The target is a bacterial protein containing a DUF1805 domain, and the sequence used here may be just one domain of it. Its site spans strands, neighbouring loops and a short helical stretch, with hydrophobic side chains lying among lysines and glutamates.

Target sequence: MVLVGINYNYTKESEKMNWNNLSKERIELGLPLLIVKGSKGFLACGYINAETCNKTNEACAIVSGVKTHNDMVNAEIKIVSKKAEELGVKVGMKGQAALELFR

Starting design, a 70-residue minibinder: SVEELWRLIREFERFYSERDAEKAAEAFLRIIREYIDLKDKKGPDDPEVQEFKSFIIVFAREMPELEKNS

Here is the predicted structure of the unmutated complex.
Amino acid sequence: MVLVGINYNYTKESEKMNWNNLSKERIELGLPLLIVKGSKGFLACGYINAETCNKTNEACAIVSGVKTHNDMVNAEIKIVSKKAEELGVKVGMKGQAALELFR
Amino acid sequence: SVEELWRLIREFERFYSERDAEKAAEAFLRIIREYIDLKDKKGPDDPEVQEFKSFIIVFAREMPELEKNS
Repeated sequence: MVLVGINYNYTKESEKMNWNNLSKERIELGLPLLIVKGSKGFLACGYINAETCNKTNEACAIVSGVKTHNDMVNAEIKIVSKKAEELGVKVGMKGQAALELFR
Repeated sequence: SVEELWRLIREFERFYSERDAEKAAEAFLRIIREYIDLKDKKGPDDPEVQEFKSFIIVFAREMPELEKNS
């Protein structure tokens, strides 16, 4: 029971995240600044403006209402930069799916 | 690199003093990305990594004020 309880919370509904070649960053502010960076682009919380990513010519995808990196991978993308679109990332996609394209 | 981070920090401070919100935001994003790369190479406890994290915290608090007033 205890072992099952621990794994259930982490893997919730059998979804398991592979973090290989992804860099997680959390900076404690009033709300946390959250980023998951791959080799080709990154998933970010609402502190990051996708238009800024367009100006820097970077692939980024924005999720909102998230408090942890696990929240981000389960969240739906609200905005994508042009470079992220070129990689196949789309609004409404789960963060986990976008990270496979950024890895 | 450490050198690129210091250059970007000086750029952020210049654009901030000029009240150029767009250019400050661009510099800030580049600082964050360079910081993550440096942290991955040197580790989160490295003194230089910690110093750059402190700049990011300060700049993150300054950006909303600058954007609101631009």

The binder began with its second and third helices against this site. A script chose the edits, and each step was made on the best design so far, the incumbent, and compared with it. All structures and effects were computed, and none was measured in an experiment.

The first step was Ile57Gln, in the binder's third helix, where the isoleucine packed against target Ile27 and Leu29. By the model, the variant was about as likely to bind as the start, which stayed the incumbent. Glutamine kept both contacts and added a hydrogen bond to the backbone of target Glu28. That bond may only have repaid the cost of taking a polar group out of water.

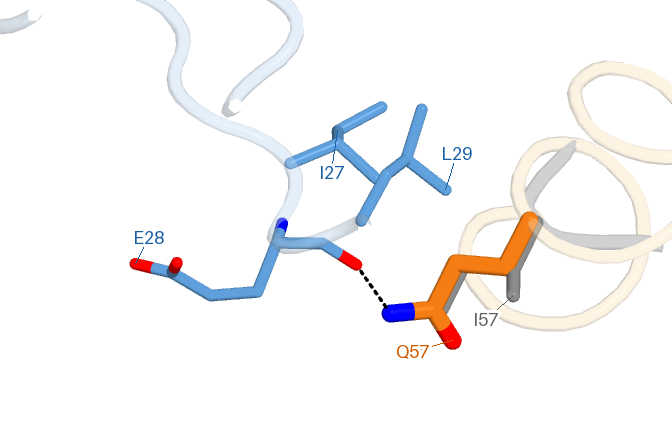
Ile57Gln beside target Ile27, Glu28 and Leu29, with the old side chain in gray, the new one in orange and target residues in blue. Only one of the repeated predictions is pictured each time, with dashes for its possible hydrogen bonds; some don't hold up in repeat predictions, and the text doesn't count them.

Ile32Leu came next, in the second helix, changing a residue that only grazed target Leu33, Ile35 and Ile48. The model rated this design far more likely to bind, and it became the incumbent. Leucine settled against target Leu33, and binder Ala60 gained a backbone hydrogen bond to target Tyr47. Moving the side chain's branch point outward probably improved the fit in this particular design.

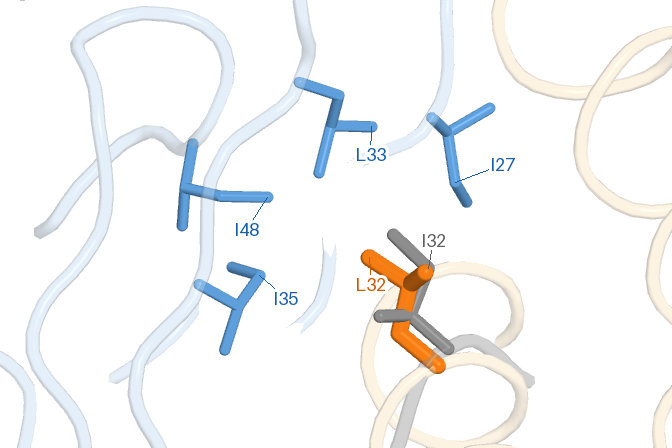
Ile32Leu with target Ile27, Leu33, Ile35 and Ile48.

Step three was Ile57Met, at an isoleucine that now just brushed target Ile27 and Leu29. The predicted chance of binding hardly moved, so the edit was left behind. Methionine made similarly faint contacts with target Ile27, Glu28 and Leu29, while binder Arg61 came to rest on that leucine. Extra reach apparently found little to fill.

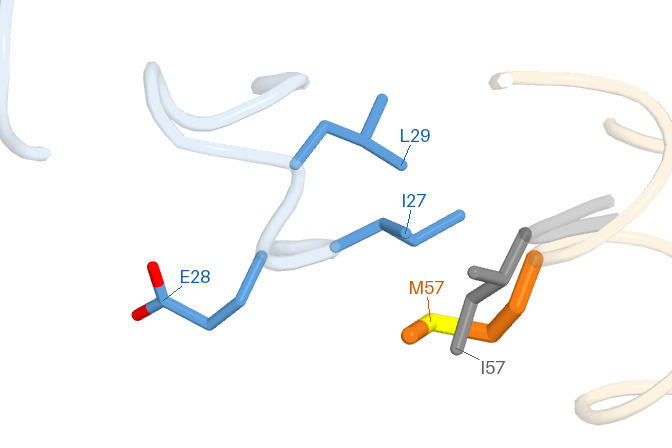
Ile57Met with target Ile27, Glu28 and Leu29.

In the second helix, Asp37Phe replaced an aspartate that formed a salt bridge with target Lys37. The result was less likely to bind, by the model, and was dropped. Phenylalanine found no lasting contact, and binder Arg33 lost its packing on target Glu58. Binder Leu29 and Lys39 gained packing on target Thr56 and Glu25 respectively, which presumably could not make up for the missing charge pair.

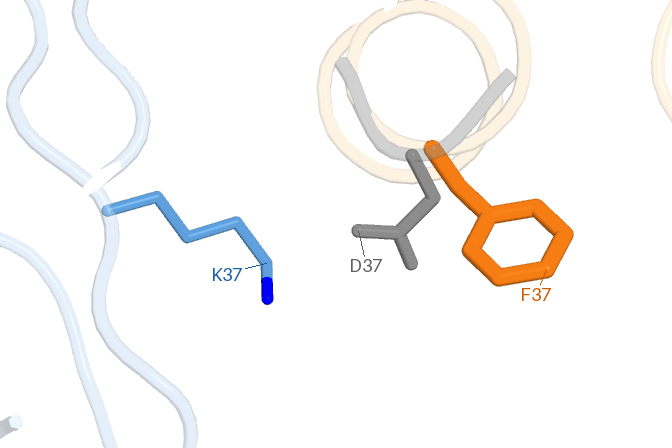
Asp37Phe with target Lys37.

Arg61Thr changed a third-helix residue in light contact with target Glu28 and Leu29. Binding became less likely in the model, and the arginine stayed. Threonine only skimmed target Leu29 and Tyr47. Elsewhere, binder Leu29 gained packing on target Thr56 and binder Arg33 lost it on target Glu58. A short side chain branched next to the backbone may suit this helical position poorly, though such faint contacts settle little.

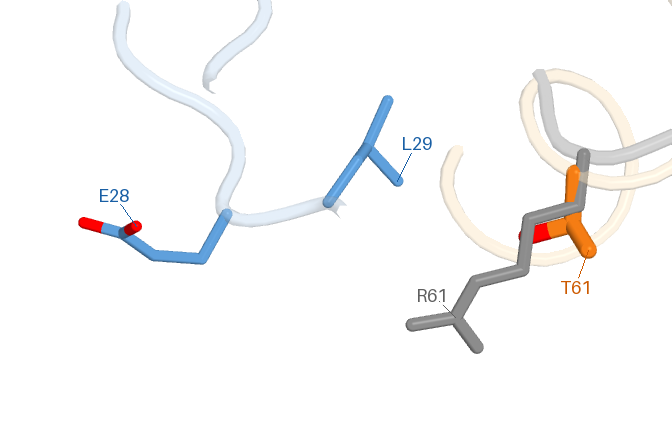
Arg61Thr with target Glu28 and Leu29.

Step six combined Arg30Lys and Lys39Glu in the second helix. The arginine lay on target Thr56, while the lysine formed a salt bridge with target Glu25 and a hydrogen bond to the backbone of target Lys24. The model judged the pair far less likely to bind, and it was discarded. The binder could no longer be placed reliably, so there were no new contacts to read. Putting a negative charge opposite Glu25 was the natural suspect, but neither edit was tested alone.

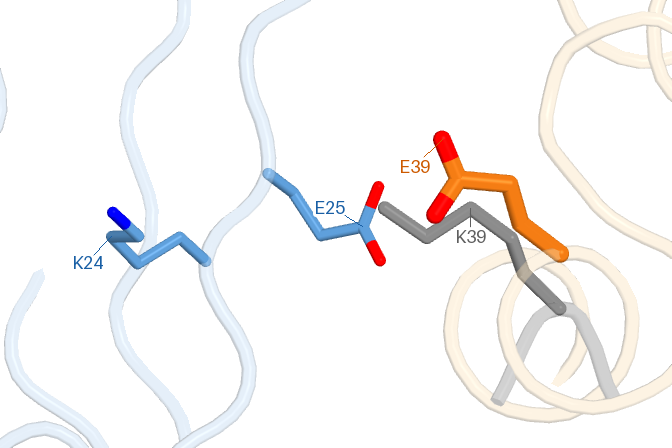
Lys39Glu with target Lys24 and Glu25.

Then came Arg33Leu, also in the second helix. The arginine packed against target Lys37 and Glu58, forming a salt bridge with the latter. This variant was far more likely to bind, by the model, and took over as incumbent. Leucine gave up the salt bridge but kept both packing contacts and added target Phe42. The aromatic ring and the carbon stems of the two charged residues seem to form a greasy patch better served by a compact hydrophobe.

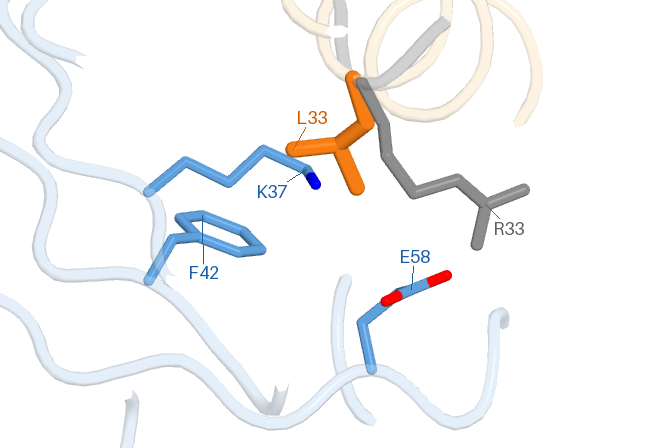
Arg33Leu with target Lys37, Phe42 and Glu58.

Phe28Tyr and Ile56Val were tried together, one on each contacting helix. The phenylalanine rested on target Leu33 and the isoleucine on target Ile27. The model saw binding as about equally likely, and neither edit was kept. Tyrosine only grazed target Ile27 and Leu33, valine still packed on Ile27, and binder Arg61 picked up target Leu29. Small losses and gains may have cancelled.

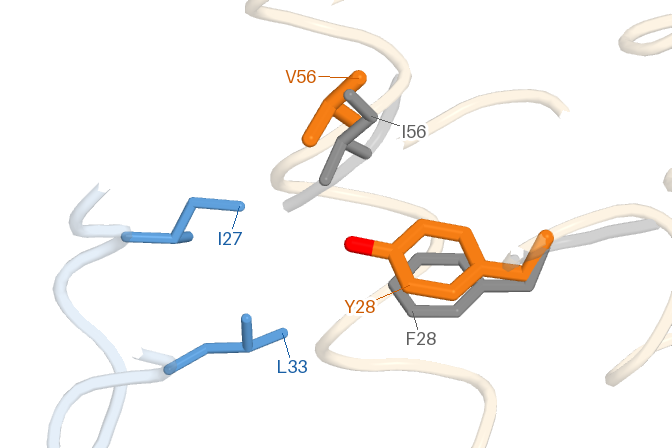
Phe28Tyr and Ile56Val with target Ile27 and Leu33.

At step nine, Arg61Lys replaced an arginine that by now made only glancing contact with target Tyr47. The modelled likelihood of binding stayed level, leaving the incumbent in place. Lysine packed on target Leu29. As another long, positive side chain, it could probably do much the same job.

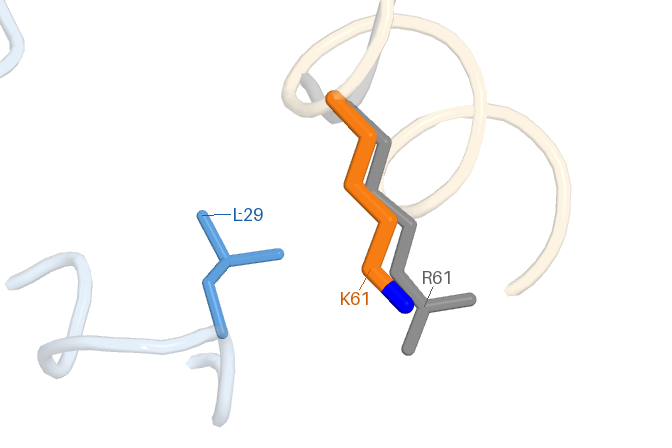
Arg61Lys with target Leu29.

The following step paired Glu26Gln with Arg61Leu. The glutamate, in the second helix, packed against target Lys55 and Thr56, and the arginine was still brushing target Tyr47. Binding was predicted to be about as likely as before, and the pair was set aside. Glutamine retained both contacts, and leucine lay against target Leu29. Position 61 seemed not to need a charge in this setting.

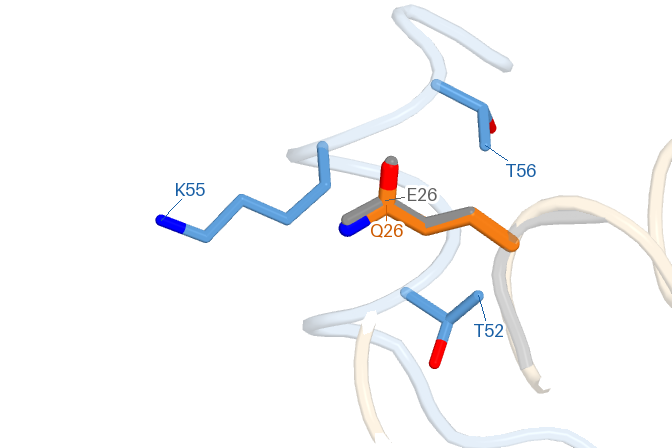
Glu26Gln with target Thr52, Lys55 and Thr56.

Glu26Gln was then made alone, on the same glutamate beside target Lys55 and Thr56. It left the design about as likely to bind, by the model, and was not adopted. Glutamine again packed on both residues, suggesting that shape mattered more here than charge. It also implied that Arg61Leu had been roughly neutral in the preceding pair.

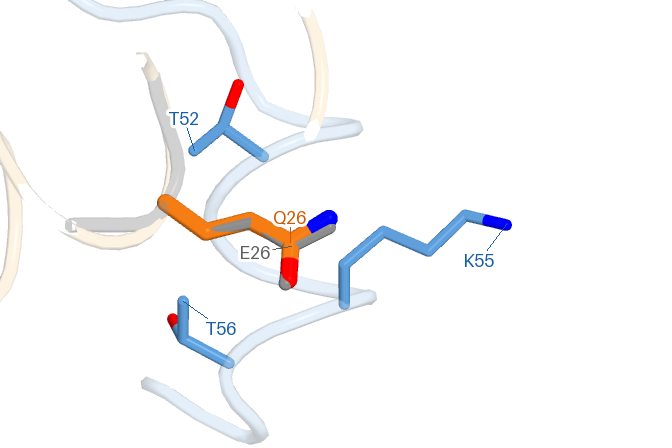
Glu26Gln with target Thr52, Lys55 and Thr56.

Leu29Ile altered a second-helix residue nestled against target Phe42, Ile48, Thr52 and Cys53. The model found binding neither clearly more nor less likely, so leucine remained. Isoleucine held only target Ile48 and Thr52, while binder Glu26 gained packing on Thr52. The patch apparently tolerated either hydrophobic shape, even with fewer partners touched.

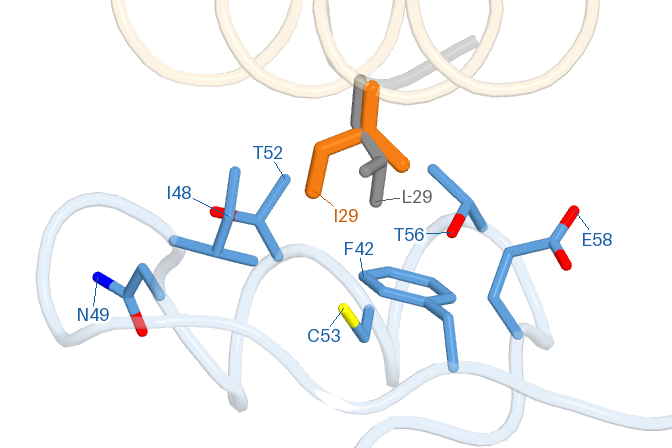
Leu29Ile with target Phe42, Ile48, Asn49, Thr52, Cys53, Thr56 and Glu58.

In the third helix, Ala60His replaced an alanine that packed on target Leu29 and Tyr47 and made a backbone hydrogen bond to the tyrosine. The model made this design less likely to bind, and it was rejected. Histidine touched both residues and binder Ile57 gained target Leu29, but the hydrogen bond disappeared. The larger ring may have kept the helix from approaching closely.

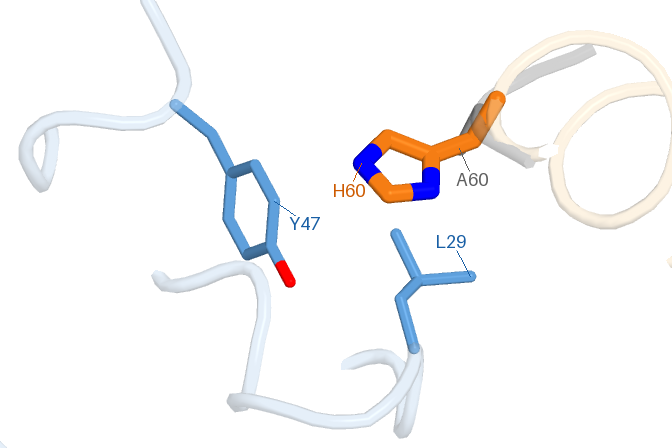
Ala60His with target Leu29 and Tyr47.

Step fourteen, Arg30Leu, concerned the arginine lying on target Thr56. Predicted chances of binding were essentially unchanged, and the incumbent stood. Leucine packed on target Thr56 and Glu58. Arginine therefore looked dispensable here, which added to the suspicion that Lys39Glu had caused the trouble at step six, without proving it.

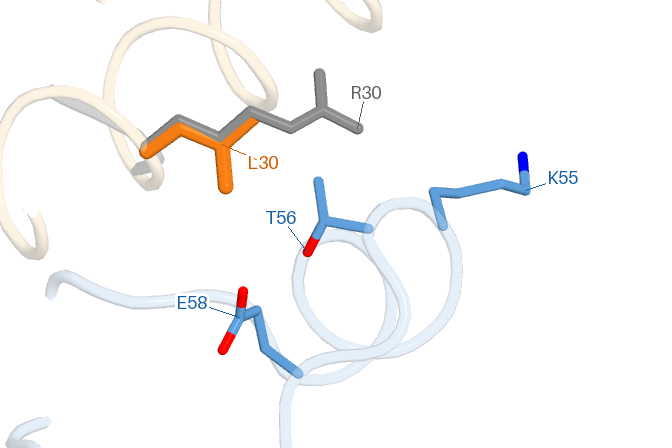
Arg30Leu with target Lys55, Thr56 and Glu58.

Asp40Gly removed a second-helix side chain that was hydrogen-bonded to target Ser23. By the model, the design was just about as likely to bind, and the edit was not carried forward. Glycine made no persistent contact. The lost bond was probably worth little, as is common where water can stand in for either partner.

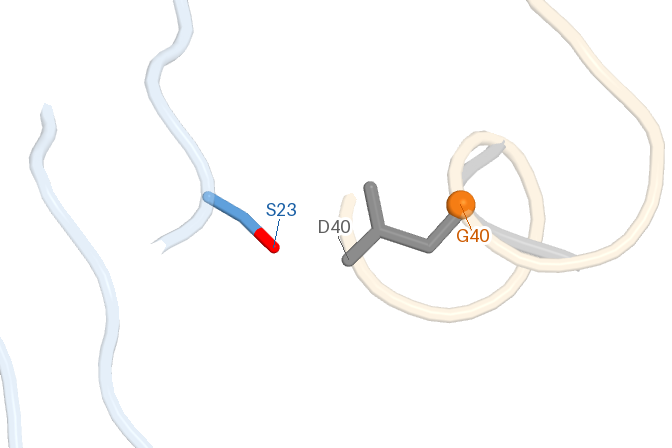
Asp40Gly with target Ser23.

Ile57Thr and Pro64Ile arrived together in the third helix, where the isoleucine packed on target Ile27 and the proline scarcely reached target Tyr47. The combination was more likely to bind, by the model, and became the incumbent. Threonine kept the Ile27 contact, and the new isoleucine packed on Tyr47. Binder Lys53 gained a salt bridge with target Glu25 and a hydrogen bond to the backbone of target Arg26. Binder Arg61 bonded to the backbone of target Glu28, while binder Leu29 lost target Ile48. Replacing a proline may have steadied the helix and let it sit better, but the credit could not be divided between the edits.

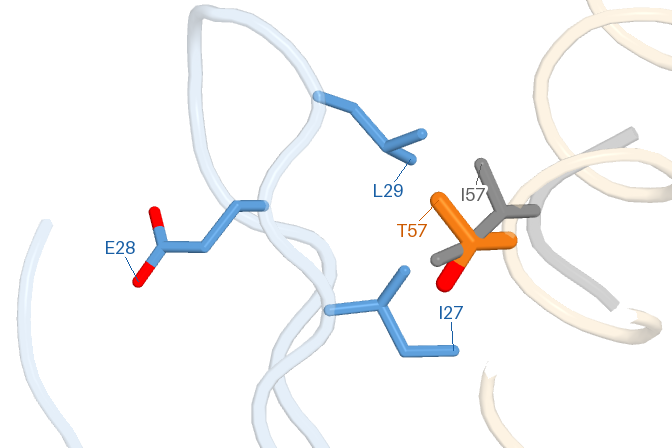
Ile57Thr with target Ile27, Glu28 and Leu29.

Next were Tyr35Phe and Ala60Leu, changing a second-helix tyrosine packed on target Glu25 and the alanine packed on target Leu29. The model put this design down as far less likely to bind, and both edits were abandoned. Each new residue kept its partner, but binder Ile64 came off target Tyr47. Binder Leu29 gained target Ile48 and Thr56, and binder Leu32 gained target Leu33. Crowding at position 60 would agree with the histidine result, although losing the tyrosine hydroxyl may also have mattered.

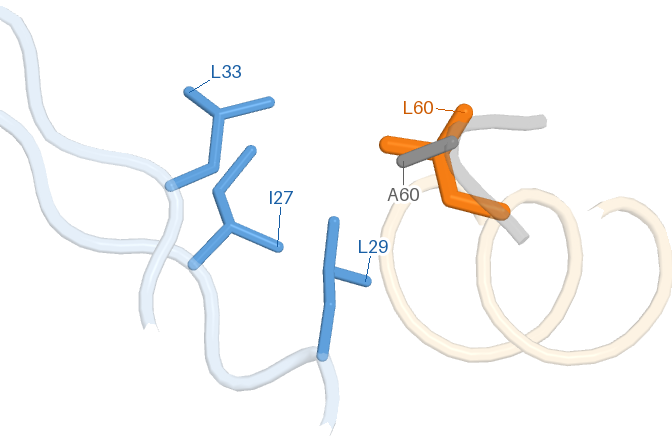
Ala60Leu with target Ile27, Leu29 and Leu33.

Leu32Ile restored the original residue at a position where leucine now packed on target Ile35. Binding was about as likely either way in the model, so the incumbent kept its leucine. Isoleucine also packed on Ile35, and binder Arg61 lost its bond to the backbone of target Glu28. Leucine's large earlier advantage thus seemed to depend on the surrounding design, for reasons the contacts did not reveal.

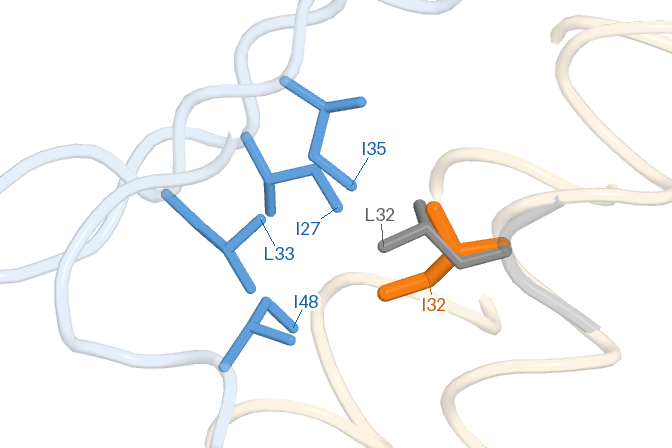
Leu32Ile with target Ile27, Leu33, Ile35 and Ile48.

The best design overall was the one from step sixteen, carrying Ile32Leu, Arg33Leu, Ile57Thr and Pro64Ile. By the model, it was far more likely to bind than the start, and its interface was predicted with confidence.

Final sequence: SVEELWRLIREFERFYSERDAEKAAEAFLRILLEYIDLKDKKGPDDPEVQEFKSFITVFAREMIELEKNS

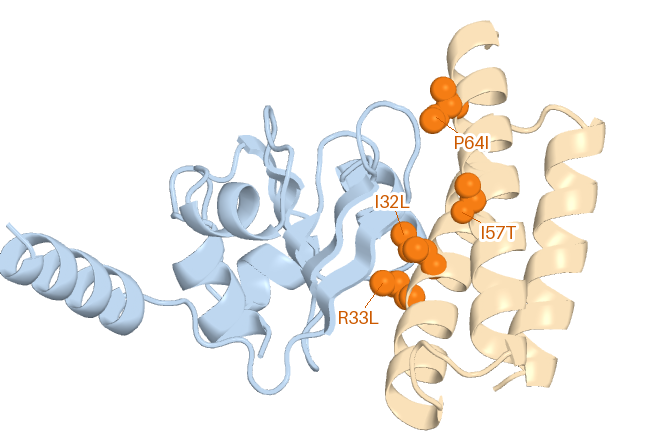
The whole final complex, with the target in pale blue, the binder in pale orange and side chains that differ from the start as orange spheres.

For this target, the predictions favor a hydrophobic face on the binder's second helix. That means leucine at 33 against target Phe42, Lys37 and Glu58, and leucine or isoleucine at 29 and 32, facing the target's helical stretch and Ile35 respectively, with binder Phe28 and Ile36 packing alongside. Around that face they favor complementary charges, with binder Asp37 opposite target Lys37 and binder Lys39 opposite target Glu25. The best design also paired binder Lys53 with that glutamate and binder Glu22 with target Lys55, though neither position was varied.

On the third helix, the predictions favor a small alanine at 60 against target Leu29, and the combination of Thr57 on target Ile27 with Ile64 on target Tyr47. Binder positions 26, 30 and 40 tolerated the uncharged replacements tried. They argue against phenylalanine at 37, threonine at 61 and bulk at 60, and, less certainly because it was never tested alone, a negative charge at 39.